Biochemist: The target is a Sphingomonadaceae nucleotidyltransferase: MTQAAPARWRQRLAHYDKAVALLEEAFALGGTRPLSELEKAGLVQRFEIAWELGWKLMADYLLAEGSPPETVTSASVIRSAFAAGIIADGDAWMAASKLRHQLSHTHDVTVRDAELAAIEATHLRTLEAFRDAMIERGG

The starting nanobody, numbered sequentially like the target, is: EVQLVESGGGLVQPGGSLTLSCAASGFTISDYNMAWYRQAPGKKRELVAFILATGYAIYMDSVKGRFTISRDNAKNSVYLQMNSLRAEDTAVYYCAAGPIMGPPSSWGQGTLVTVSS

This is the structural model for those sequences.
């Protein structure tokens, strides 16, 4: 007897959930002691991975629901996910995308540290809210 | 005035349970990271548990599985549920609040927990 594979979006959700948890862990550590420069680079990478898995989860879910986005780009998928009501705030996701892009070009330590603080202050909640919403949809 | 007021400390037998409470006033905890620290006589103050504004929590190794930190933003309060208490848990427990990406900046007065037969 062969078990059916889990839907792609449920597999992506499991990866997304873990990626958000790893990002949460990095911020929690930073609240208990100063992070090293290596640890800050790891935090940036954890944010990148969580953001990427998030919009890909949106794409996988939209496809599974019969409403695939016209193009598979982060901007198109985020707009389609907002229009479909699976994310509450498309502008918040686009702001997180902009910060992610800025981080990839930031060389000034002071500017980078301010960007990391903005992730914790604002964008982490955006990522967490989507995780929680999708967990609820998956039962 | 910013205040953190701990309560719920006391004398408890080994293996017992205790719930510590921390009531915040003069600010709202919803945008702050919160923590419990403890200090035994002659020892350095040490982190016990930390909780992000968003609810993610971490614990020192020796209390994992026995202690649970939680926050109730509506009541402006933070809690520490302590189960399976041991003699080495005897300490003054402090509630602390800190900014995002920073060390604690506000501290309570402490509440004494004594675990003894």
């Amino acid at each position: 007897m062969t078990q059916a594979a889990p839907a792609r979006w449920r597999q992506r959700l499991a990866h997304y959930d873990k990626a958000v948890a790893l990002l949460e862990e990095a911020f929690a550590l930073g609240g208990t002691r100063p992070l090293s420069e290596l640890e800050k680079a790891g935090l940036v990478q954890r944010f990148e991975i969580a953001w990427e898995l998030g919009w890909k989860l949106m794409a996988d879910y939209l496809l599974a629901e019969g409403s695939p986005p016209e193009t598979v780009t982060s901007a198109s998928v985020i707009r389609s996910a907002f229009a479909a009501g699976i994310i509450a705030d498309g502008d918040a996701w686009m702001a997180a995308s902009k910060l992610r892009h800025q981080l990839s070009h930031t060389h000034d330590v002071t500017v980078r540290d301010a960007e990391l603080a903005a992730i914790e202050a604002t964008h982490l909640r955006t990522l967490e809210a989507f995780r929680d919403a999708m967990i609820e949809r998956g039962g | 005035e910013v205040q953190l007021v701990e309560s719920g400390g006391g004398l408890v037998q080994p293996g017992g349970s205790l719930t510590l409470s921390c009531a915040a006033s003069g600010f709202t905890i919803s945008d702050y990271n919160m923590a419990w620290y403890r200090q035994a006589p002659g020892k350095k103050r040490e982190l016990v548990a930390f909780i992000l504004a968003t609810g993610y929590a971490i614990y020192m190794d020796s209390v994992k599985g026995r202690f649970t930190i939680s926050r109730d933003n509506a009541k402006n309060s933070v809690y520490l549920q302590m189960n399976s208490l041991r003699a080495e848990d005897t300490a003054v427990y402090y509630c602390a609040a800190g900014p995002i990406m920073g060390p604690p900046s506000s501290w309570g007065q402490g509440t004494l927990v004594t675990v003894s037969s």

Structural biologist: All structures and binding outcomes here are predicted rather than measured.

Biochemist: Is isoleucine in place of the binder's Ala53 a downgrade?

Structural biologist: No, a predicted upgrade, and it becomes our template, the best design so far. In CDR2, alanine only grazes target Arg125, whereas isoleucine reaches target Ala121. Binder Thr54 and Met101 also gain contacts with target Leu124 and Leu43, respectively. This nonpolar packing apparently outweighs a lost hydrogen bond and salt bridge to Arg125.

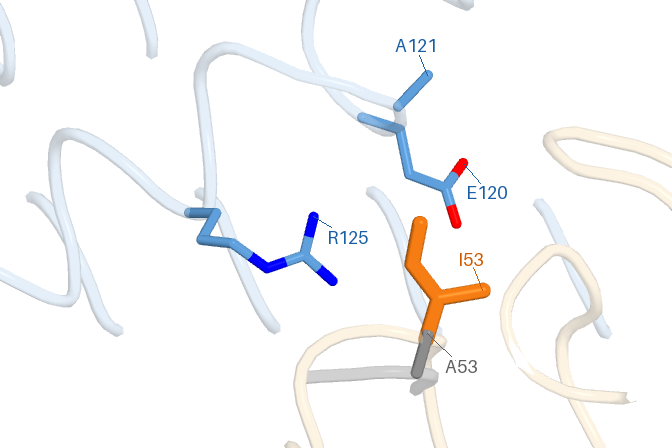
Isoleucine (orange) replaces Ala53 (gray) near target Glu120, Ala121 and Arg125 (blue). These views use one predicted model apiece and draw its polar contacts as dashes; the text follows the consensus of the predictions, so the two can differ.

Biochemist: True or false: tyrosine in place of Leu52, with lysine in place of Thr54, strengthens binding.

Structural biologist: False; predicted binding is far weaker, with no reliable pose. In the template's CDR2, Leu52 rests against target Phe27 and Ala28, while Thr54 hydrogen-bonds to target Glu128. Larger side chains may not fit there.

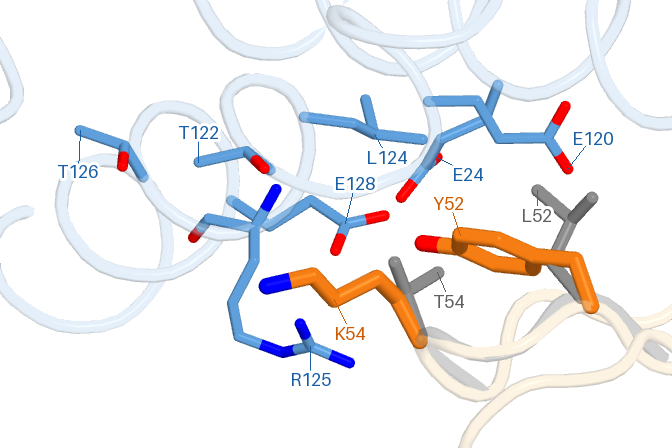
Tyr52 and Lys54, overlaid on the template's pose, near target Glu24, Leu124 and Glu128.

Biochemist: Would tryptophan in place of Ile58 and asparagine in place of Ile100 bind better or worse?

Structural biologist: Far worse, by prediction, and the binder's placement becomes uncertain. Ile58 in CDR2 touches target Ala28, and Ile100 in CDR3 covers target Ala117, Glu120 and Ala121. Polar asparagine may suit those alanines poorly, though the bulky tryptophan could also be responsible.

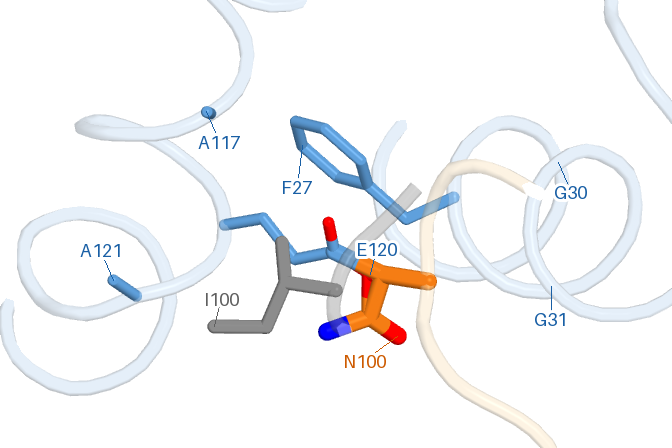
Asparagine replaces Ile100 near target Ala117, Glu120 and Ala121.

Biochemist: Quickly, do phenylalanine in place of Tyr56 and proline in place of Ile100 improve binding?

Structural biologist: Yes, predicted binding goes up, and both join the template. Phe56 in CDR2 still lies against target Glu24, Glu25 and Ala28, and Pro100 keeps isoleucine's partners, while binder Ile53 eases off target Ala121. These contacts don't explain the gain, although proline might stiffen CDR3 usefully.

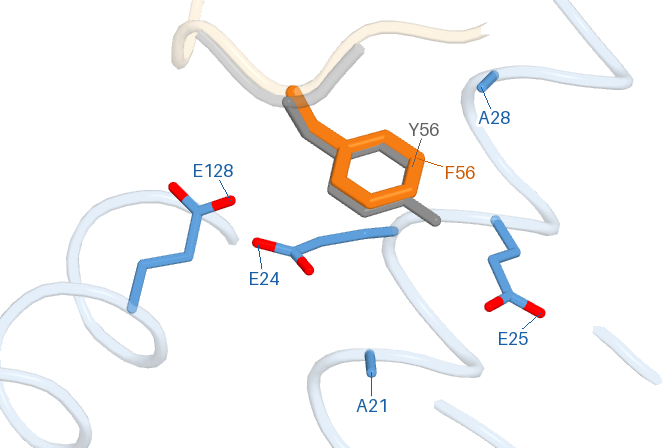
Phenylalanine replaces Tyr56 beside target Glu24, Glu25 and Ala28.

Biochemist: Are asparagine in place of Leu52 and glycine in place of Met101 likely to strengthen binding?

Structural biologist: No, they are expected to weaken it greatly, and no convincing complex emerges. Both original residues touch target Phe27, and Met101 in CDR3 also reaches target Leu43, Leu116 and Ala117. A polar amide and a missing side chain would presumably give up much of that hydrophobic contact.

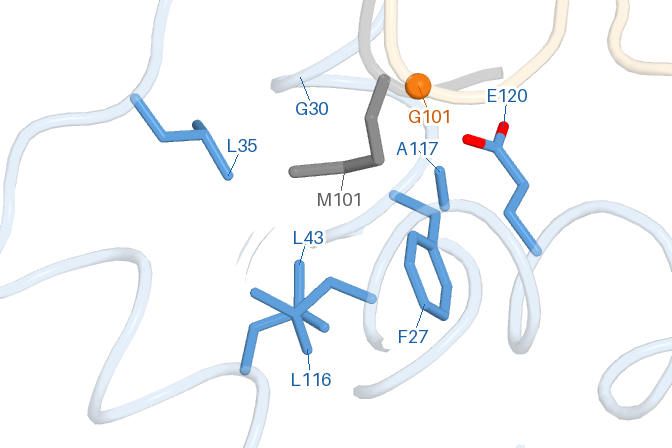
Glycine replaces Met101 near target Phe27, Leu43 and Leu116.

Biochemist: Do asparagine in place of Phe56 and alanine in place of Ile58 reduce affinity?

Structural biologist: Yes, computed affinity drops sharply, leaving no dependable pose. Phe56 and Ile58 both cover Ala28 on a target helix, so shrinking them together probably exposes that patch.

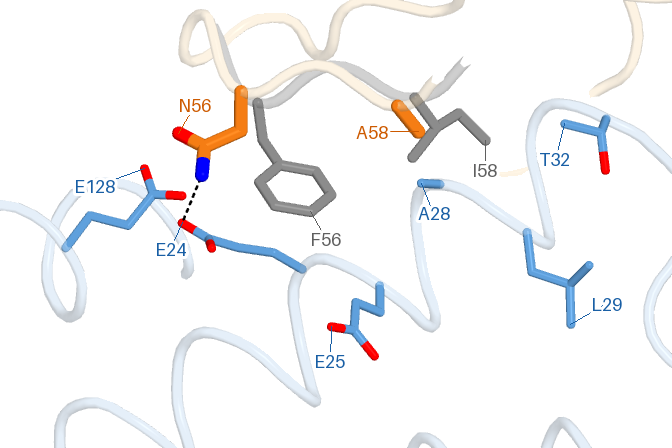
Asn56 and Ala58 replace Phe56 and Ile58 near target Glu24, Glu25 and Ala28.

Biochemist: Should tyrosine in place of Asn33, with isoleucine in place of Met101, count as a downgrade?

Structural biologist: Yes, a large predicted downgrade, with no trustworthy new contacts. In the template, Asn33 in CDR1 and the backbone of Met101 both hydrogen-bond to target Glu120. Tyrosine may be too large to preserve that arrangement, or branched isoleucine may fit less well than flexible methionine.

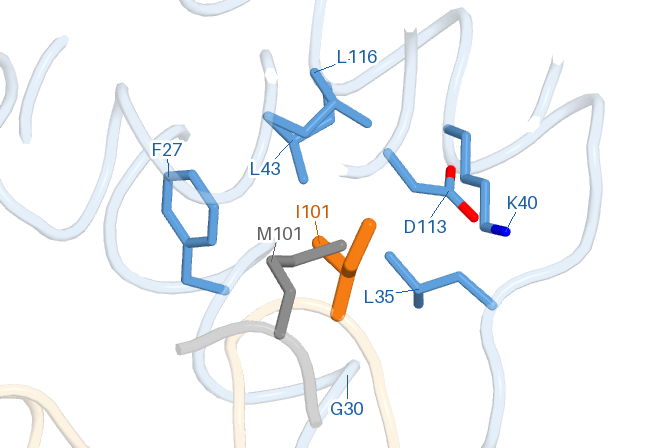
Isoleucine replaces Met101 near target Phe27, Leu35, Leu43 and Leu116.

Biochemist: True or false: tryptophan in place of Ile53, plus serine in place of Met101, strengthens binding.

Structural biologist: False; modelled binding gets weaker. Trp53 meets target Glu120, Ala121 and Arg125 and hydrogen-bonds to the Glu120 backbone. Ser101 adds its own bond to Glu120 but loses target Phe27, Leu43 and Leu116, and binder Thr54 leaves target Leu124. The extra hydrogen bonds seem unable to repay the lost hydrophobic packing.

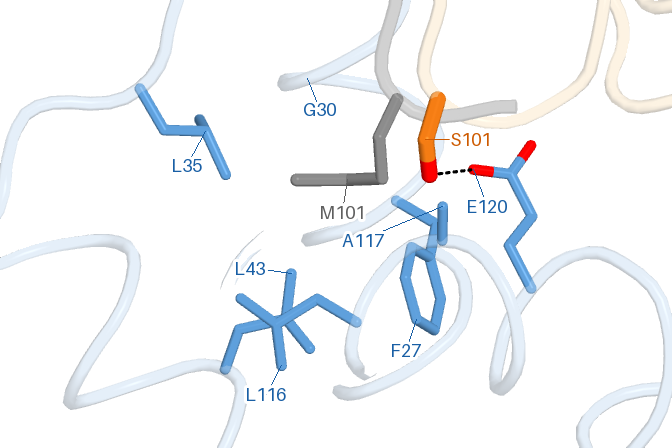
Serine replaces Met101 near target Phe27, Ala117 and Glu120.

Biochemist: Would serine in place of Thr54 and leucine in place of Pro100 bind better or worse than the template?

Structural biologist: Much worse, in the prediction. Ser54 keeps the hydrogen bond to target Glu128 but, lacking threonine's methyl group, no longer presses on target Leu124 and Arg125. Leu100 loses target Ala117. Either loss could matter.

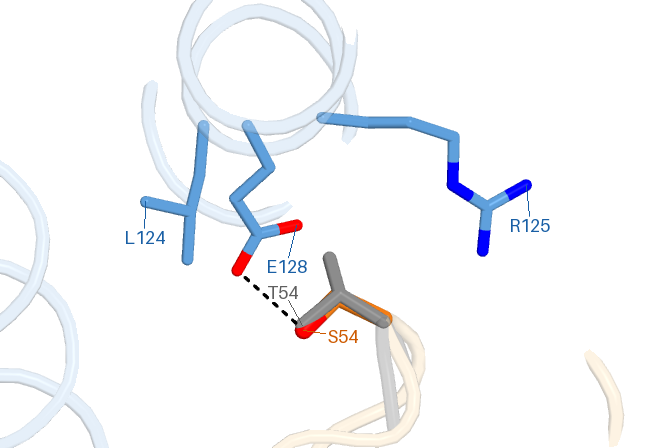
Serine replaces Thr54 beside target Leu124, Arg125 and Glu128.

Biochemist: Do isoleucine in place of Phe50 and tyrosine in place of Ile58 make it bind better?

Structural biologist: Yes, predicted binding rises, and this variant becomes the template. Both CDR2 positions keep their target partners: Ala28, Gly31 and Thr32 for Ile50, and Ala28 for Tyr58. Elsewhere, binder Ile53 regains target Ala121, Met101 adds target Leu35, and Gly102 forms a backbone-to-backbone hydrogen bond with target Gly30. The pair may let the loops settle more snugly.

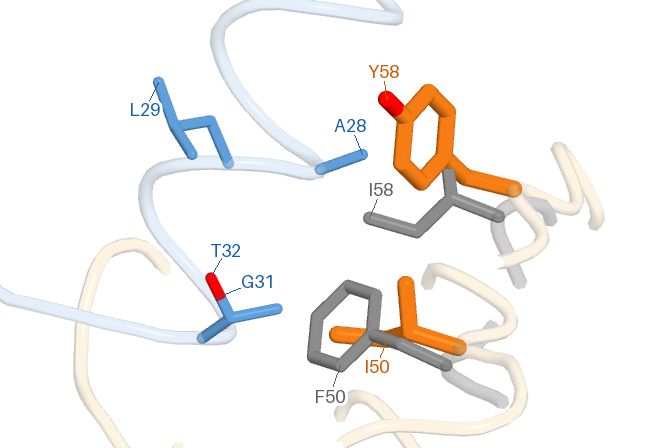
Ile50 and Tyr58 replace Phe50 and Ile58 near target Ala28, Gly31 and Thr32.

Biochemist: Are tryptophan in place of Leu52 and leucine in place of Met101 likely to help?

Structural biologist: No, binding is predicted to be far weaker, without a credible pose. Leu52 and Met101 share target Phe27. Leucine preserves methionine's hydrophobic character, so crowding by tryptophan seems the likelier problem.

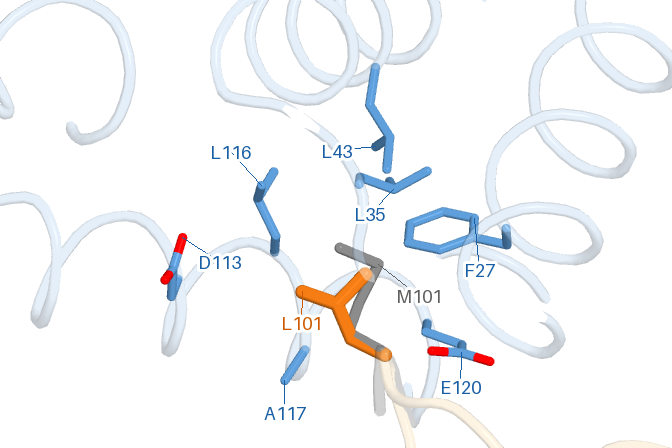
Leucine replaces Met101 near target Phe27, Leu35 and Leu43.

Biochemist: Do serine in place of Thr54 and lysine in place of Phe56 lower affinity?

Structural biologist: Yes, they lower predicted affinity. Ser54 retains most of threonine's contacts this time. Lys56 forms a salt bridge with target Glu24 but lets go of target Glu25 and Ala28. Even with new contacts from binder Tyr58 and Pro103, the charge pair may be a poor trade for the ring's packing.

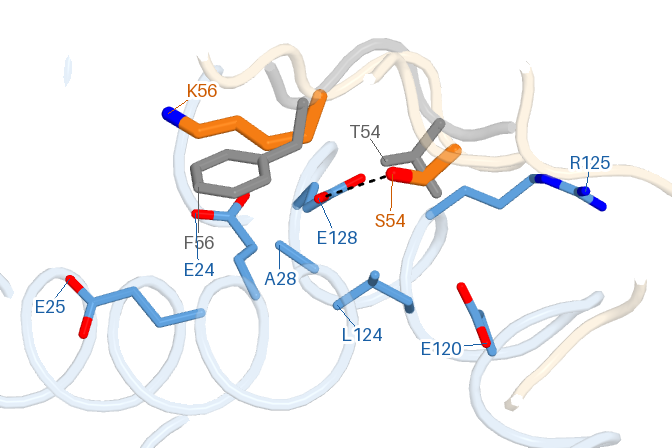
Ser54 and Lys56 replace Thr54 and Phe56 near target Glu24, Ala28 and Glu128.

Biochemist: Is aspartate in place of Leu52, on its own, a step down?

Structural biologist: Yes, a steep one in the prediction, and the pose becomes unreliable. Leucine offers target Phe27 a nonpolar surface. Aspartate would probably bury a negative charge there, close to several target glutamates.

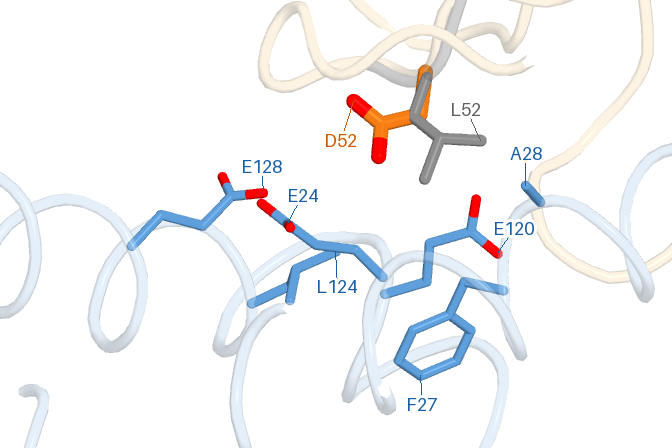
Asp52, overlaid on the template's pose, near target Glu24, Phe27 and Glu120.

Biochemist: True or false: tyrosine in place of Phe56, with leucine in place of Met101, strengthens binding.

Structural biologist: False; predicted binding is essentially unchanged, so the template stays. Tyr56 holds only target Glu24, while Leu101 keeps all of methionine's partners except target Leu43, and binder Pro103 picks up target Pro34. Leucine thus looks tolerable, which points further toward Trp52 as the trouble in the earlier Leu101 variant.

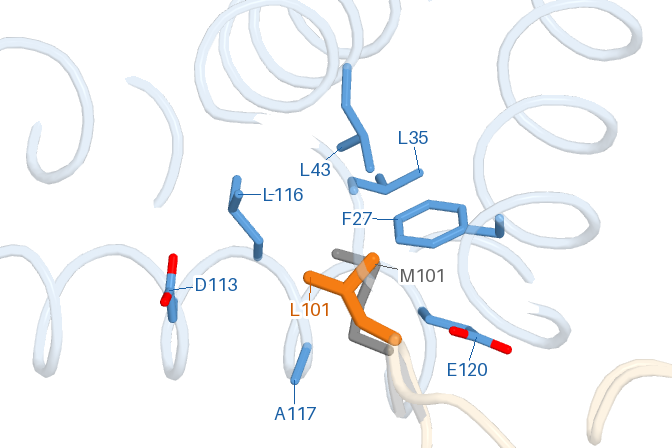
Leucine replaces Met101 among target Phe27, Leu35, Leu116 and Ala117.

Biochemist: Better or worse with arginine in place of Asn33 and tyrosine in place of Leu52?

Structural biologist: Far worse, as computed, with no well-defined complex. Arginine could in principle pair with target Glu120, but may be too long for asparagine's spot, and tyrosine may crowd target Phe27. Their effects can't be separated.

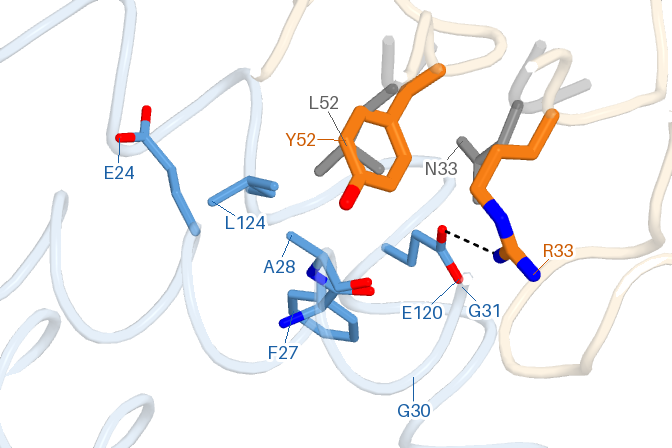
Arg33 and Tyr52, overlaid on the template's pose, near target Phe27 and Glu120.

Biochemist: Briefly, do phenylalanine in place of Leu52 and serine in place of Thr54 improve binding?

Structural biologist: No, modelled binding is much worse. Phe52 touches target Phe27 and Glu120, but Ser54 loses the bond to target Glu128 and hardly reaches the surface. Binder Ile53 and Phe56 lose target Ala121 and Glu25, respectively, while binder Pro103 gains target Arg33 and Pro34. The larger ring may be levering CDR2 away.

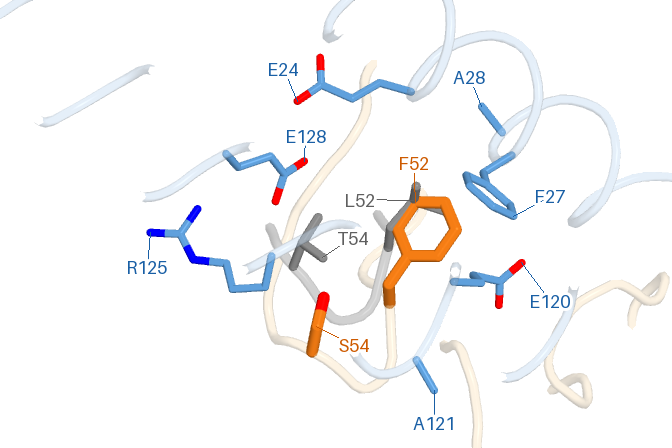
Phe52 and Ser54 replace Leu52 and Thr54 near target Phe27, Glu120 and Glu128.

Biochemist: Which variant comes out best overall?

Structural biologist: The one carrying Ile50, Ile53, Phe56, Tyr58 and Pro100. It has a confidently modelled interface and is predicted to bind far better than the start: EVQLVESGGGLVQPGGSLTLSCAASGFTISDYNMAWYRQAPGKKRELVAIILITGFAYYMDSVKGRFTISRDNAKNSVYLQMNSLRAEDTAVYYCAAGPPMGPPSSWGQGTLVTVSS

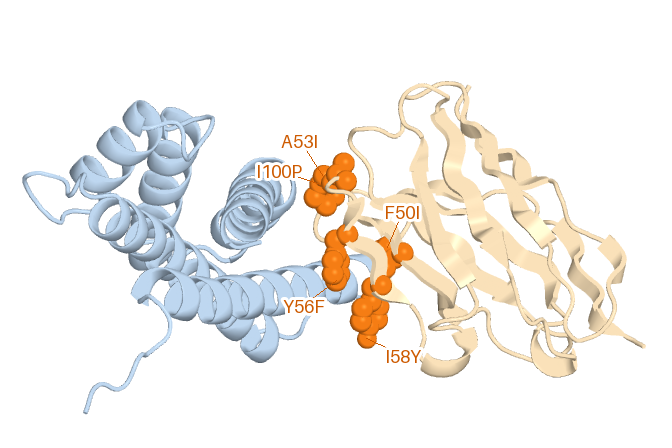
The final complex, with the target pale blue, the binder pale orange and the mutated side chains as orange spheres.

Biochemist: So what does this target want from a binder?

Structural biologist: The predictions favor closely fitted nonpolar side chains against its helices. Target Phe27 takes leucine at binder position 52 and methionine, or perhaps leucine, at 101. Around target Ala28, the favored set is Ile50 with aromatic rings at 56 and 58, while Ile53 and Pro100 cover target Ala121 and Ala117. Hydrogen bonds complete the fit: binder Asn33 and the Met101 backbone to target Glu120, Thr54 to target Glu128, and Gly102 to target Gly30.

They disfavor aspartate at binder position 52 most clearly. The other warnings come from paired mutations and are less certain: aromatics or asparagine at 52, bulky residues at 33, serine or lysine at 54, asparagine or lysine at 56, asparagine or leucine at 100, and small residues at 101. Variants that trade hydrophobic packing for extra polar contacts are predicted to lose ground.